# Nanobody variants against a Bacillaceae FeS cluster biogenesis domain-containing protein

Target sequence: MDLTITDNAAGLYKKEMNLADGDALRLYVRVGGIGSGGFSAGVTKELPEGTYMTKESGGITFCISEDDEWYFDGMTIDFNQDLGEVQFTNPKIEDVTNPRGQ

Starting nanobody, numbered sequentially rather than by an antibody scheme: QVQLQESGGGLVQPGGSLRLSCAASGFVSSIILMYWVRQAPGEGREWVSVIYPKSGRTYYADSVKGRFTIARDNVKNTLYLLMDSLKSDDTAVYYCAAIAYDPSANIFVQHWGQGTQVTVSS

Here is the predicted structure of the unmutated complex.
Amino acid sequence: MDLTITDNAAGLYKKEMNLADGDALRLYVRVGGIGSGGFSAGVTKELPEGTYMTKESGGITFCISEDDEWYFDGMTIDFNQDLGEVQFTNPKIEDVTNPRGQ
Amino acid sequence: QVQLQESGGGLVQPGGSLRLSCAASGFVSSIILMYWVRQAPGEGREWVSVIYPKSGRTYYADSVKGRFTIARDNVKNTLYLLMDSLKSDDTAVYYCAAIAYDPSANIFVQHWGQGTQVTVSS
Repeated sequence: MDLTITDNAAGLYKKEMNLADGDALRLYVRVGGIGSGGFSAGVTKELPEGTYMTKESGGITFCISEDDEWYFDGMTIDFNQDLGEVQFTNPKIEDVTNPRGQ
Repeated sequence: QVQLQESGGGLVQPGGSLRLSCAASGFVSSIILMYWVRQAPGEGREWVSVIYPKSGRTYYADSVKGRFTIARDNVKNTLYLLMDSLKSDDTAVYYCAAIAYDPSANIFVQHWGQGTQVTVSS
């Protein structure tokens, strides 16, 4: 899996979710609620059932289930301090805010 | 190259049941997952349920959990949504959607059907 989680992003999750070195988080594909028709990245402390892969960053183990690999392969996760938000970037994912019509 | 066609919508009384179908055609071997999304009048789109064909895992929105069942027939390339105990809040256009891999562009592409209307009214 080609996944990059910057130290800035891992540090933010560690702080915001009150984690220690060696703790784990799950990255998963979240379908948005009302106002969204596509997919986004989600983060949770609940670990995946079944087969999953791991990526280490900032002392945190990030777990990705087999079902979600398609979304995270090729992704960069970074914290933009100017905007105060985590950014998820993957050139392999079509922009879901502007789905292709027929 | 993937086409999706929904069917099975209609008018039903509260407490009733419907089965939605979504037939996939074209480059169906490129599909990695399929799901249902609905849009009520004046609302944004709300995801309903997703199935991951490889693992067989299914997930549901809290608003439909225990009432709706998603299923896929891999032989017919058809996605189903079995809706039980329908409520007026379930009134919406229901869209079938799929994520497929496009090898020529090396990207994952979202495909949508045209939608099918479900109306729950006494």

All structures and outcomes here are computed, not measured, and real binding may differ.

## I99D

The first candidate carries I99D in CDR3 and is a far poorer predicted binder than its parent, the starting design. The binder's Ile99 rests against the target's Phe39 and Trp70, whereas the aspartate variant cannot be placed reliably. Burying a charge against these aromatic rings is probably costly.

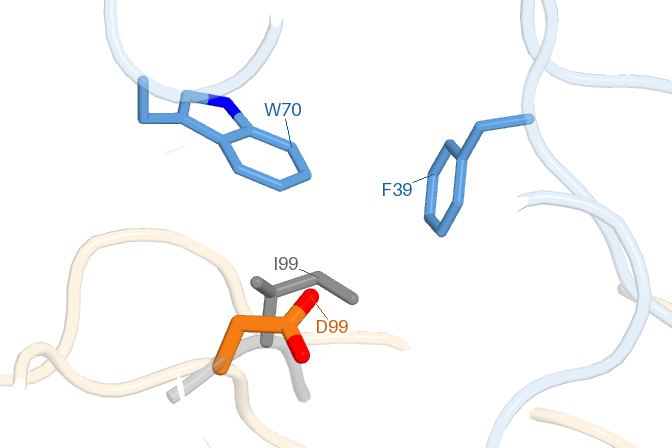
I99D beside Phe39 and Trp70, with the old side chain gray, the new one orange and target residues blue. Dashes in these pictures mark polar contacts in a single prediction; the discussion ignores those that don't recur across predictions.

## N106D/Q110Y

With N106D/Q110Y in CDR3, predicted binding is essentially unchanged. Binder residue 106 only grazes target Lys92 either way. Tyr110 hydrogen-bonds to the target backbone at Phe39 instead of Gly37 and lies against Gly38, Phe39, Glu94 and Val96, yet the added contact brings the pair no net benefit.

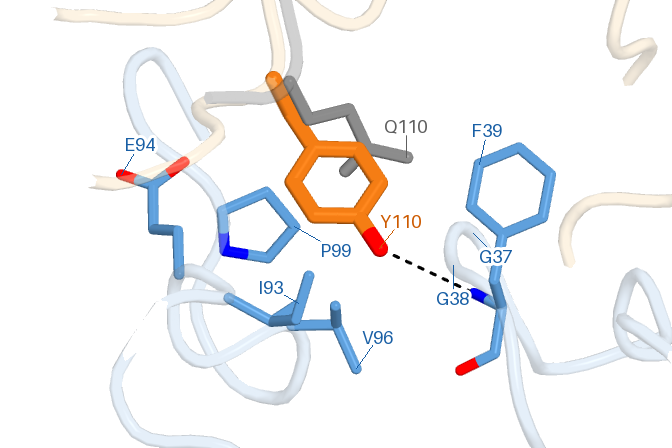
Q110Y among target residues including Gly37, Phe39, Glu94 and Val96.

## N106Q

N106Q leaves predicted affinity about level. Glutamine, like the shorter asparagine, hardly reaches the target's Lys92, suggesting that this position contributes little. Elsewhere, the binder's Arg57 loses its hydrogen bond to the backbone of target Glu49.

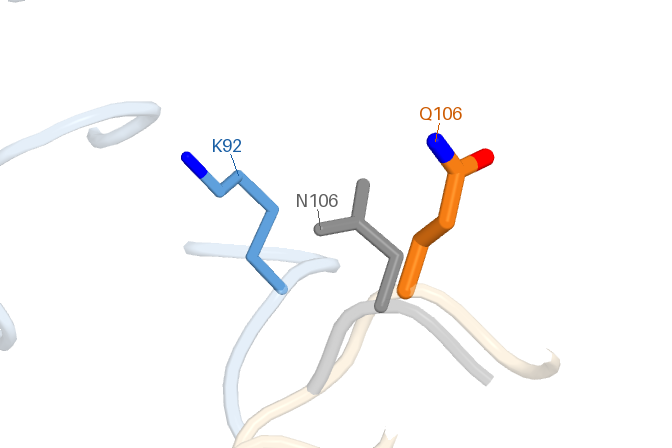
N106Q near the target's Lys92.

## Y52K/Q110H

Combining CDR2 and CDR3 mutations, Y52K/Q110H is about as good a predicted binder as the parent. Lys52 stays against target Asp67 and adds a salt bridge to neighboring Asp68, while the binder's Arg57 loses its bridge to Asp67. His110 trades a hydrogen bond to target Gly37 for contact with Val96. Gains and losses may cancel.

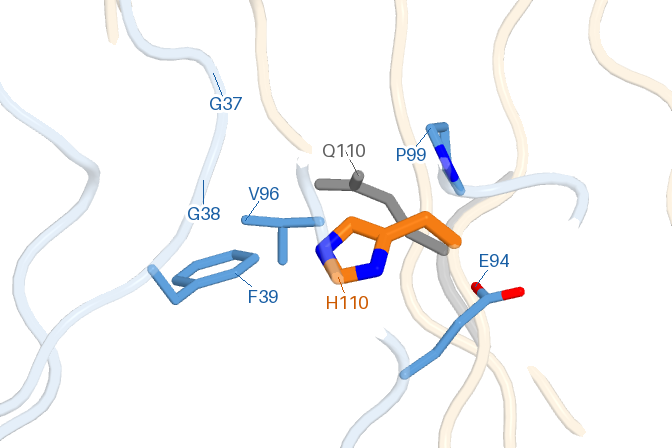
Q110H with the target's Gly37, Glu94 and Val96.

## Y52V

Predicted affinity falls with Y52V. The parent's Tyr52 leans on Asp67 in a target helix, but the valine variant has no dependable modelled placement. A short, branched side chain may be unable to span the gap.

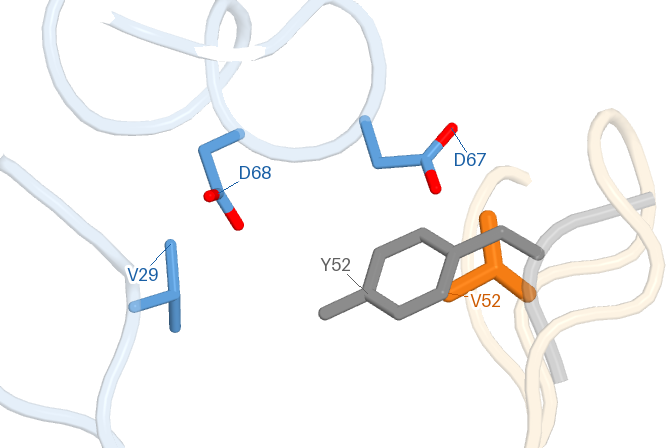
Y52V beside the target's Val29, Asp67 and Asp68.

## R57K

R57K, in CDR2, makes little difference to predicted binding. Arginine forms a salt bridge with target Asp67 and a hydrogen bond to the Glu49 backbone, while lysine only brushes both residues. These attractive-looking bonds therefore seem dispensable.

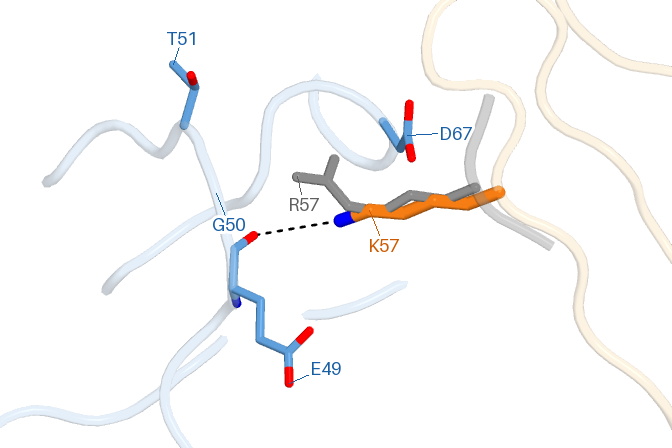
R57K near the target's Glu49 and Asp67.

## I99F

I99F is predicted to diminish binding. Phenylalanine keeps isoleucine's contacts with target Phe39 and Trp70 and also reaches Val96, so the local contacts do not explain the decline. A rigid ring may fit this space less comfortably than isoleucine.

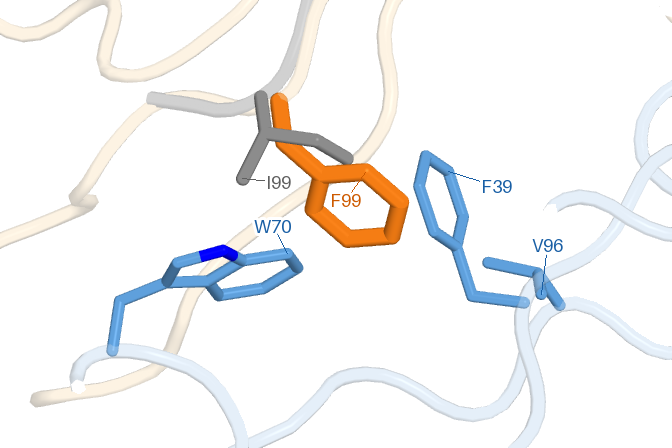
I99F with the target's Phe39, Trp70 and Val96.

## I107K

Predicted affinity rises with I107K in CDR3. Isoleucine simply rests on the target's Lys92; lysine preserves that contact and adds a salt bridge to target Glu94. Its hydrocarbon stem and charged tip plausibly suit this partly acidic surface. This candidate becomes the parent.

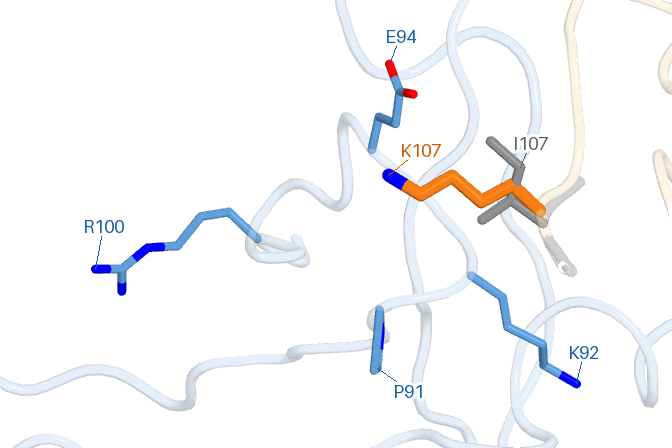
I107K beside the target's Pro91, Lys92 and Glu94.

## I99R/K107G

With I99R/K107G, predicted binding is greatly reduced. Arg99 retains contact with target Trp70 but loses Phe39, and Gly107 gives up both Lys92 and the Glu94 salt bridge on the target. A charge in the hydrophobic patch and a missing side chain could each hurt, but their shares cannot be separated.

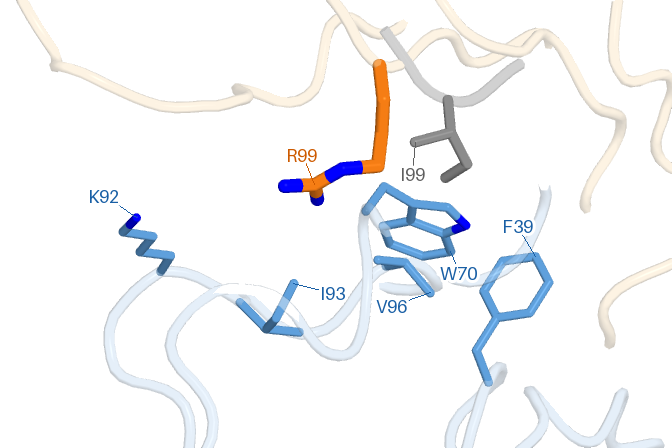
I99R near the target's Phe39, Trp70 and Val96.

## L33K

The CDR1 mutation L33K gives a much poorer predicted binder. Lysine touches target Phe39 and Trp70 just as leucine does, although the binder's Phe108 loses its packing against target Lys92. The likely penalty is stripping water from a charged group beside nonpolar rings.

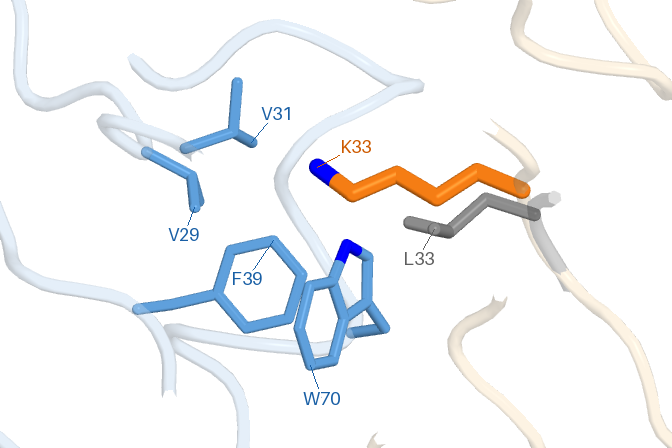
L33K beside the target's Val31, Phe39 and Trp70.

## F108I

F108I, in CDR3, is predicted to boost binding. Isoleucine keeps the contacts with target Trp70 and Lys92, including the backbone hydrogen bond to Lys92, and adds Ile93 and Val96. Its branched shape may nestle better among these aliphatic residues. The new parent carries I107K/F108I.

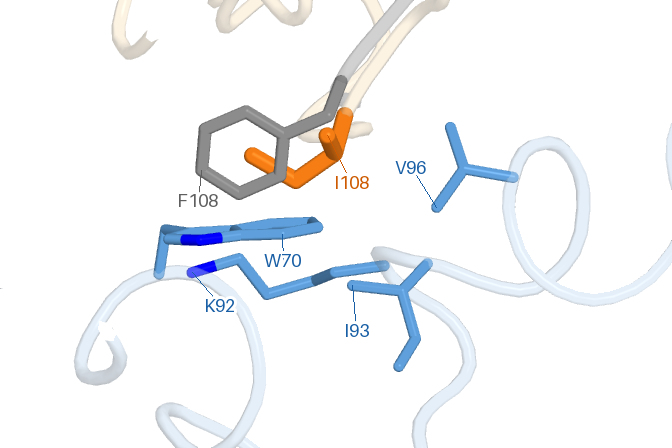
F108I among the target's Trp70, Lys92, Ile93 and Val96.

## K107W

Predicted binding is reduced by K107W. In this parent, Lys107 hydrogen-bonds to the backbone of target Pro91 and pairs with Glu94. Tryptophan instead lies across the target's Pro91, Lys92 and Asp95, which apparently does not repay the lost polar interactions.

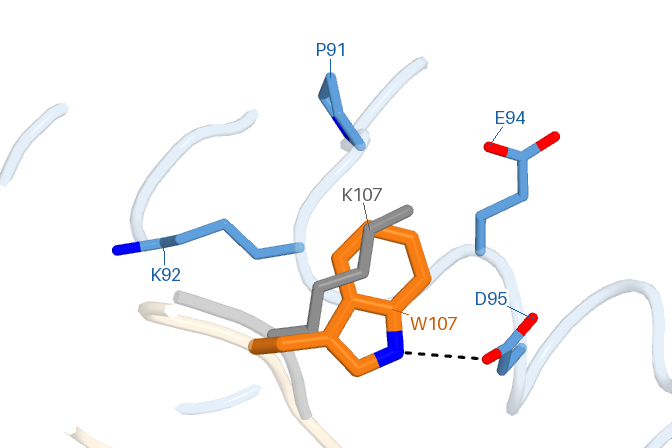
K107W with the target's Pro91, Lys92, Glu94 and Asp95.

## Y52K

On its own, Y52K leaves predicted binding about the same. Lys52 again touches target Asp67 and bridges to Asp68. The binder's Pro53 and Lys54 gain contact with Asp67 as its Arg57 loses the salt bridge there, which looks like an even exchange.

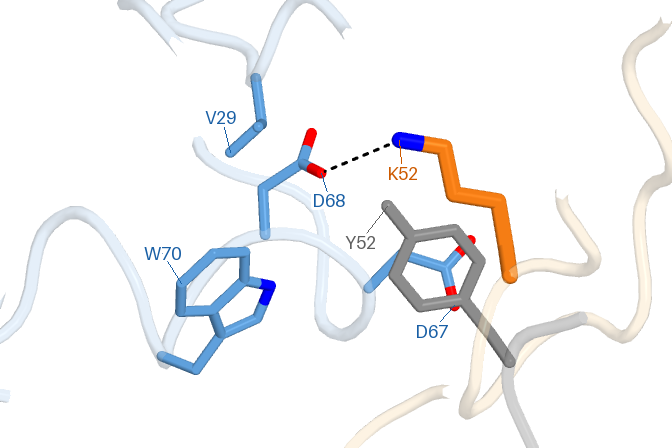
Y52K near the target's Asp67, Asp68 and Trp70.

## Y52M

Predicted affinity holds steady with Y52M. Methionine maintains the contact with target Asp67, and neighboring contacts rearrange as they do with lysine. Since tyrosine, lysine and methionine all serve while valine falls short, reach seems more important here than charge.

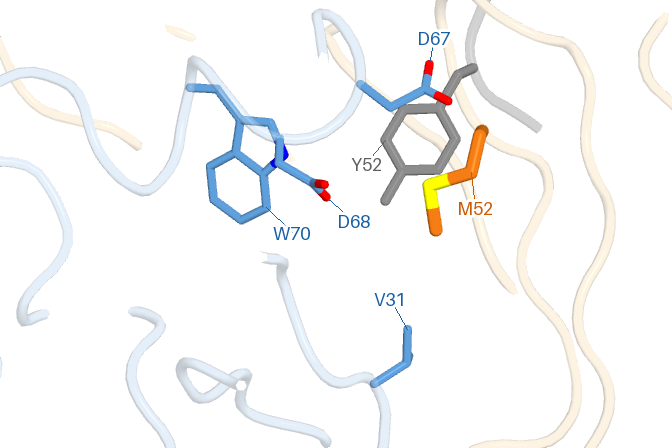
Y52M near the target's Asp67, Asp68 and Trp70.

## L33Y

The L33Y candidate is a poorer predicted binder. Leu33 contacts target Trp70 in this parent, and tyrosine contacts both Trp70 and Phe39. That gain does not account for the result; the larger ring or its hydroxyl may be awkward to accommodate.

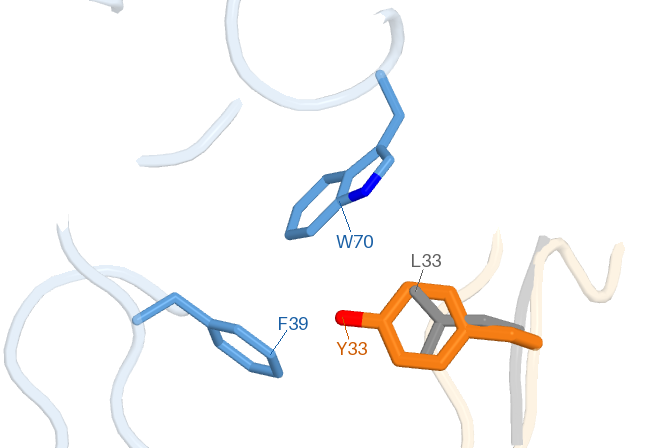
L33Y beside the target's Phe39 and Trp70.

## I108D

With I108D, predicted affinity falls sharply. The backbone hydrogen bond to target Lys92 survives, but packing against Trp70, Lys92, Ile93 and Val96 disappears. The binder's Lys107 also loses its bridge to target Glu94. A small, charged side chain appears ill-suited to this largely hydrophobic site.

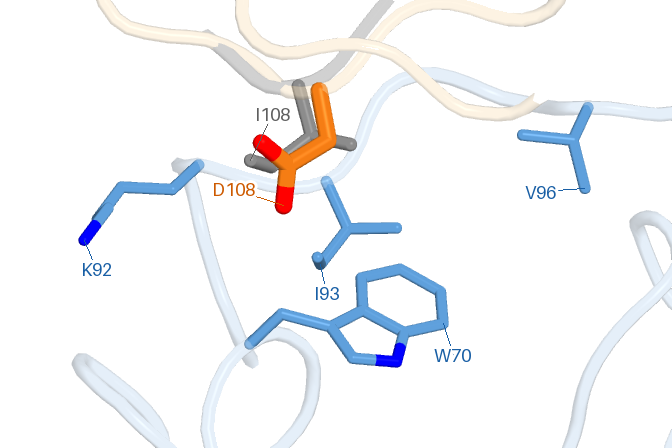
I108D among the target's Trp70, Lys92, Ile93 and Val96.

## K107W/Q110Y

Together, K107W/Q110Y are predicted to diminish binding greatly. The nanobody shifts on the target, and Trp107 touches target Glu94 without lysine's salt bridge or its bond to Pro91. Tyr110, like this parent's glutamine, only skims the surface. K107W alone costs less, so Tyr110 may add harm in this setting, despite being tolerated alongside N106D.

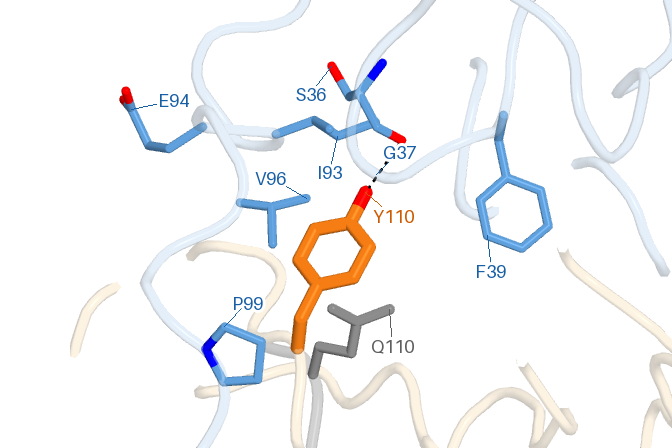
Q110Y with the target's Gly37, Phe39, Glu94 and Val96.

## Y35P/I108F

Predicted binding is improved by Y35P/I108F, and both mutations are kept. In CDR1, Pro35 largely gives up tyrosine's contact with target Phe39, while the restored Phe108 loses target Ile93 and Val96. However, the binder's Leu33 now reaches Phe39, and its framework Trp47 settles against target Gly37 and Gly38.

This candidate differs from the earlier I107K parent only by Y35P, which points to proline as the source of the gain. Removing the bulky tyrosine may let its neighbors approach the target more closely.

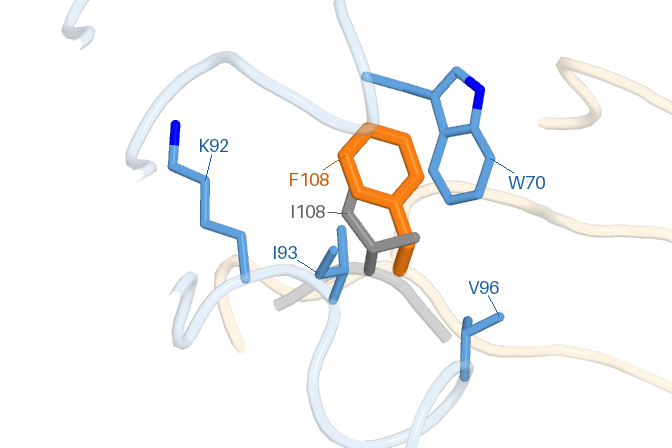
I108F among the target's Trp70, Lys92, Ile93 and Val96.

## Y35P/I107K and the target's preferences

The best design overall differs from the start by Y35P/I107K. It is a far better predicted binder than the start, and its interface is modelled with moderate confidence.

Final sequence: QVQLQESGGGLVQPGGSLRLSCAASGFVSSIILMPWVRQAPGEGREWVSVIYPKSGRTYYADSVKGRFTIARDNVKNTLYLLMDSLKSDDTAVYYCAAIAYDPSANKFVQHWGQGTQVTVSS

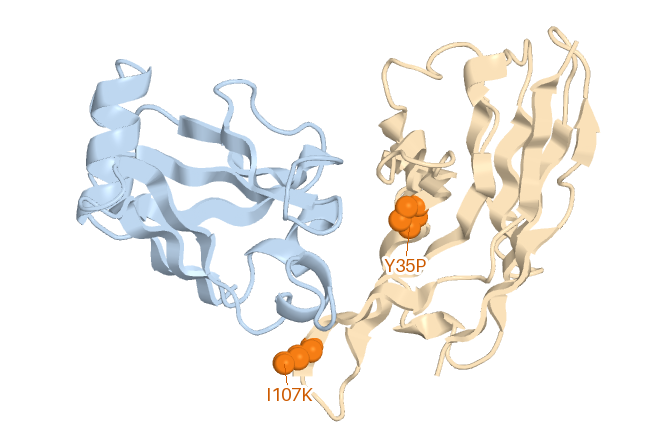
The final complex, with the target pale blue, the binder pale orange and the side chains changed by Y35P/I107K as orange spheres.

The predictions favor a hydrophobic core from binder positions 32, 33, 99 and 108 over the target's Phe39 and Trp70. Leucine at 33 and isoleucine at 99 do better than the aromatic replacements tried. Position 108 accepts phenylalanine or isoleucine; isoleucine is preferred alongside Tyr35 but is untested with Pro35.

Around that core, they favor lysine at binder position 107, which pairs with target Glu94 or, in the final model, Asp95. They also favor proline over tyrosine at 35, and a side chain at 52 long enough to reach target Asp67. Changes at binder positions 57, 106 and 110 show no advantage. The things to avoid are charges in the core, larger rings at 33 or 99, valine at 52, and trading the charge at 107 for bulk.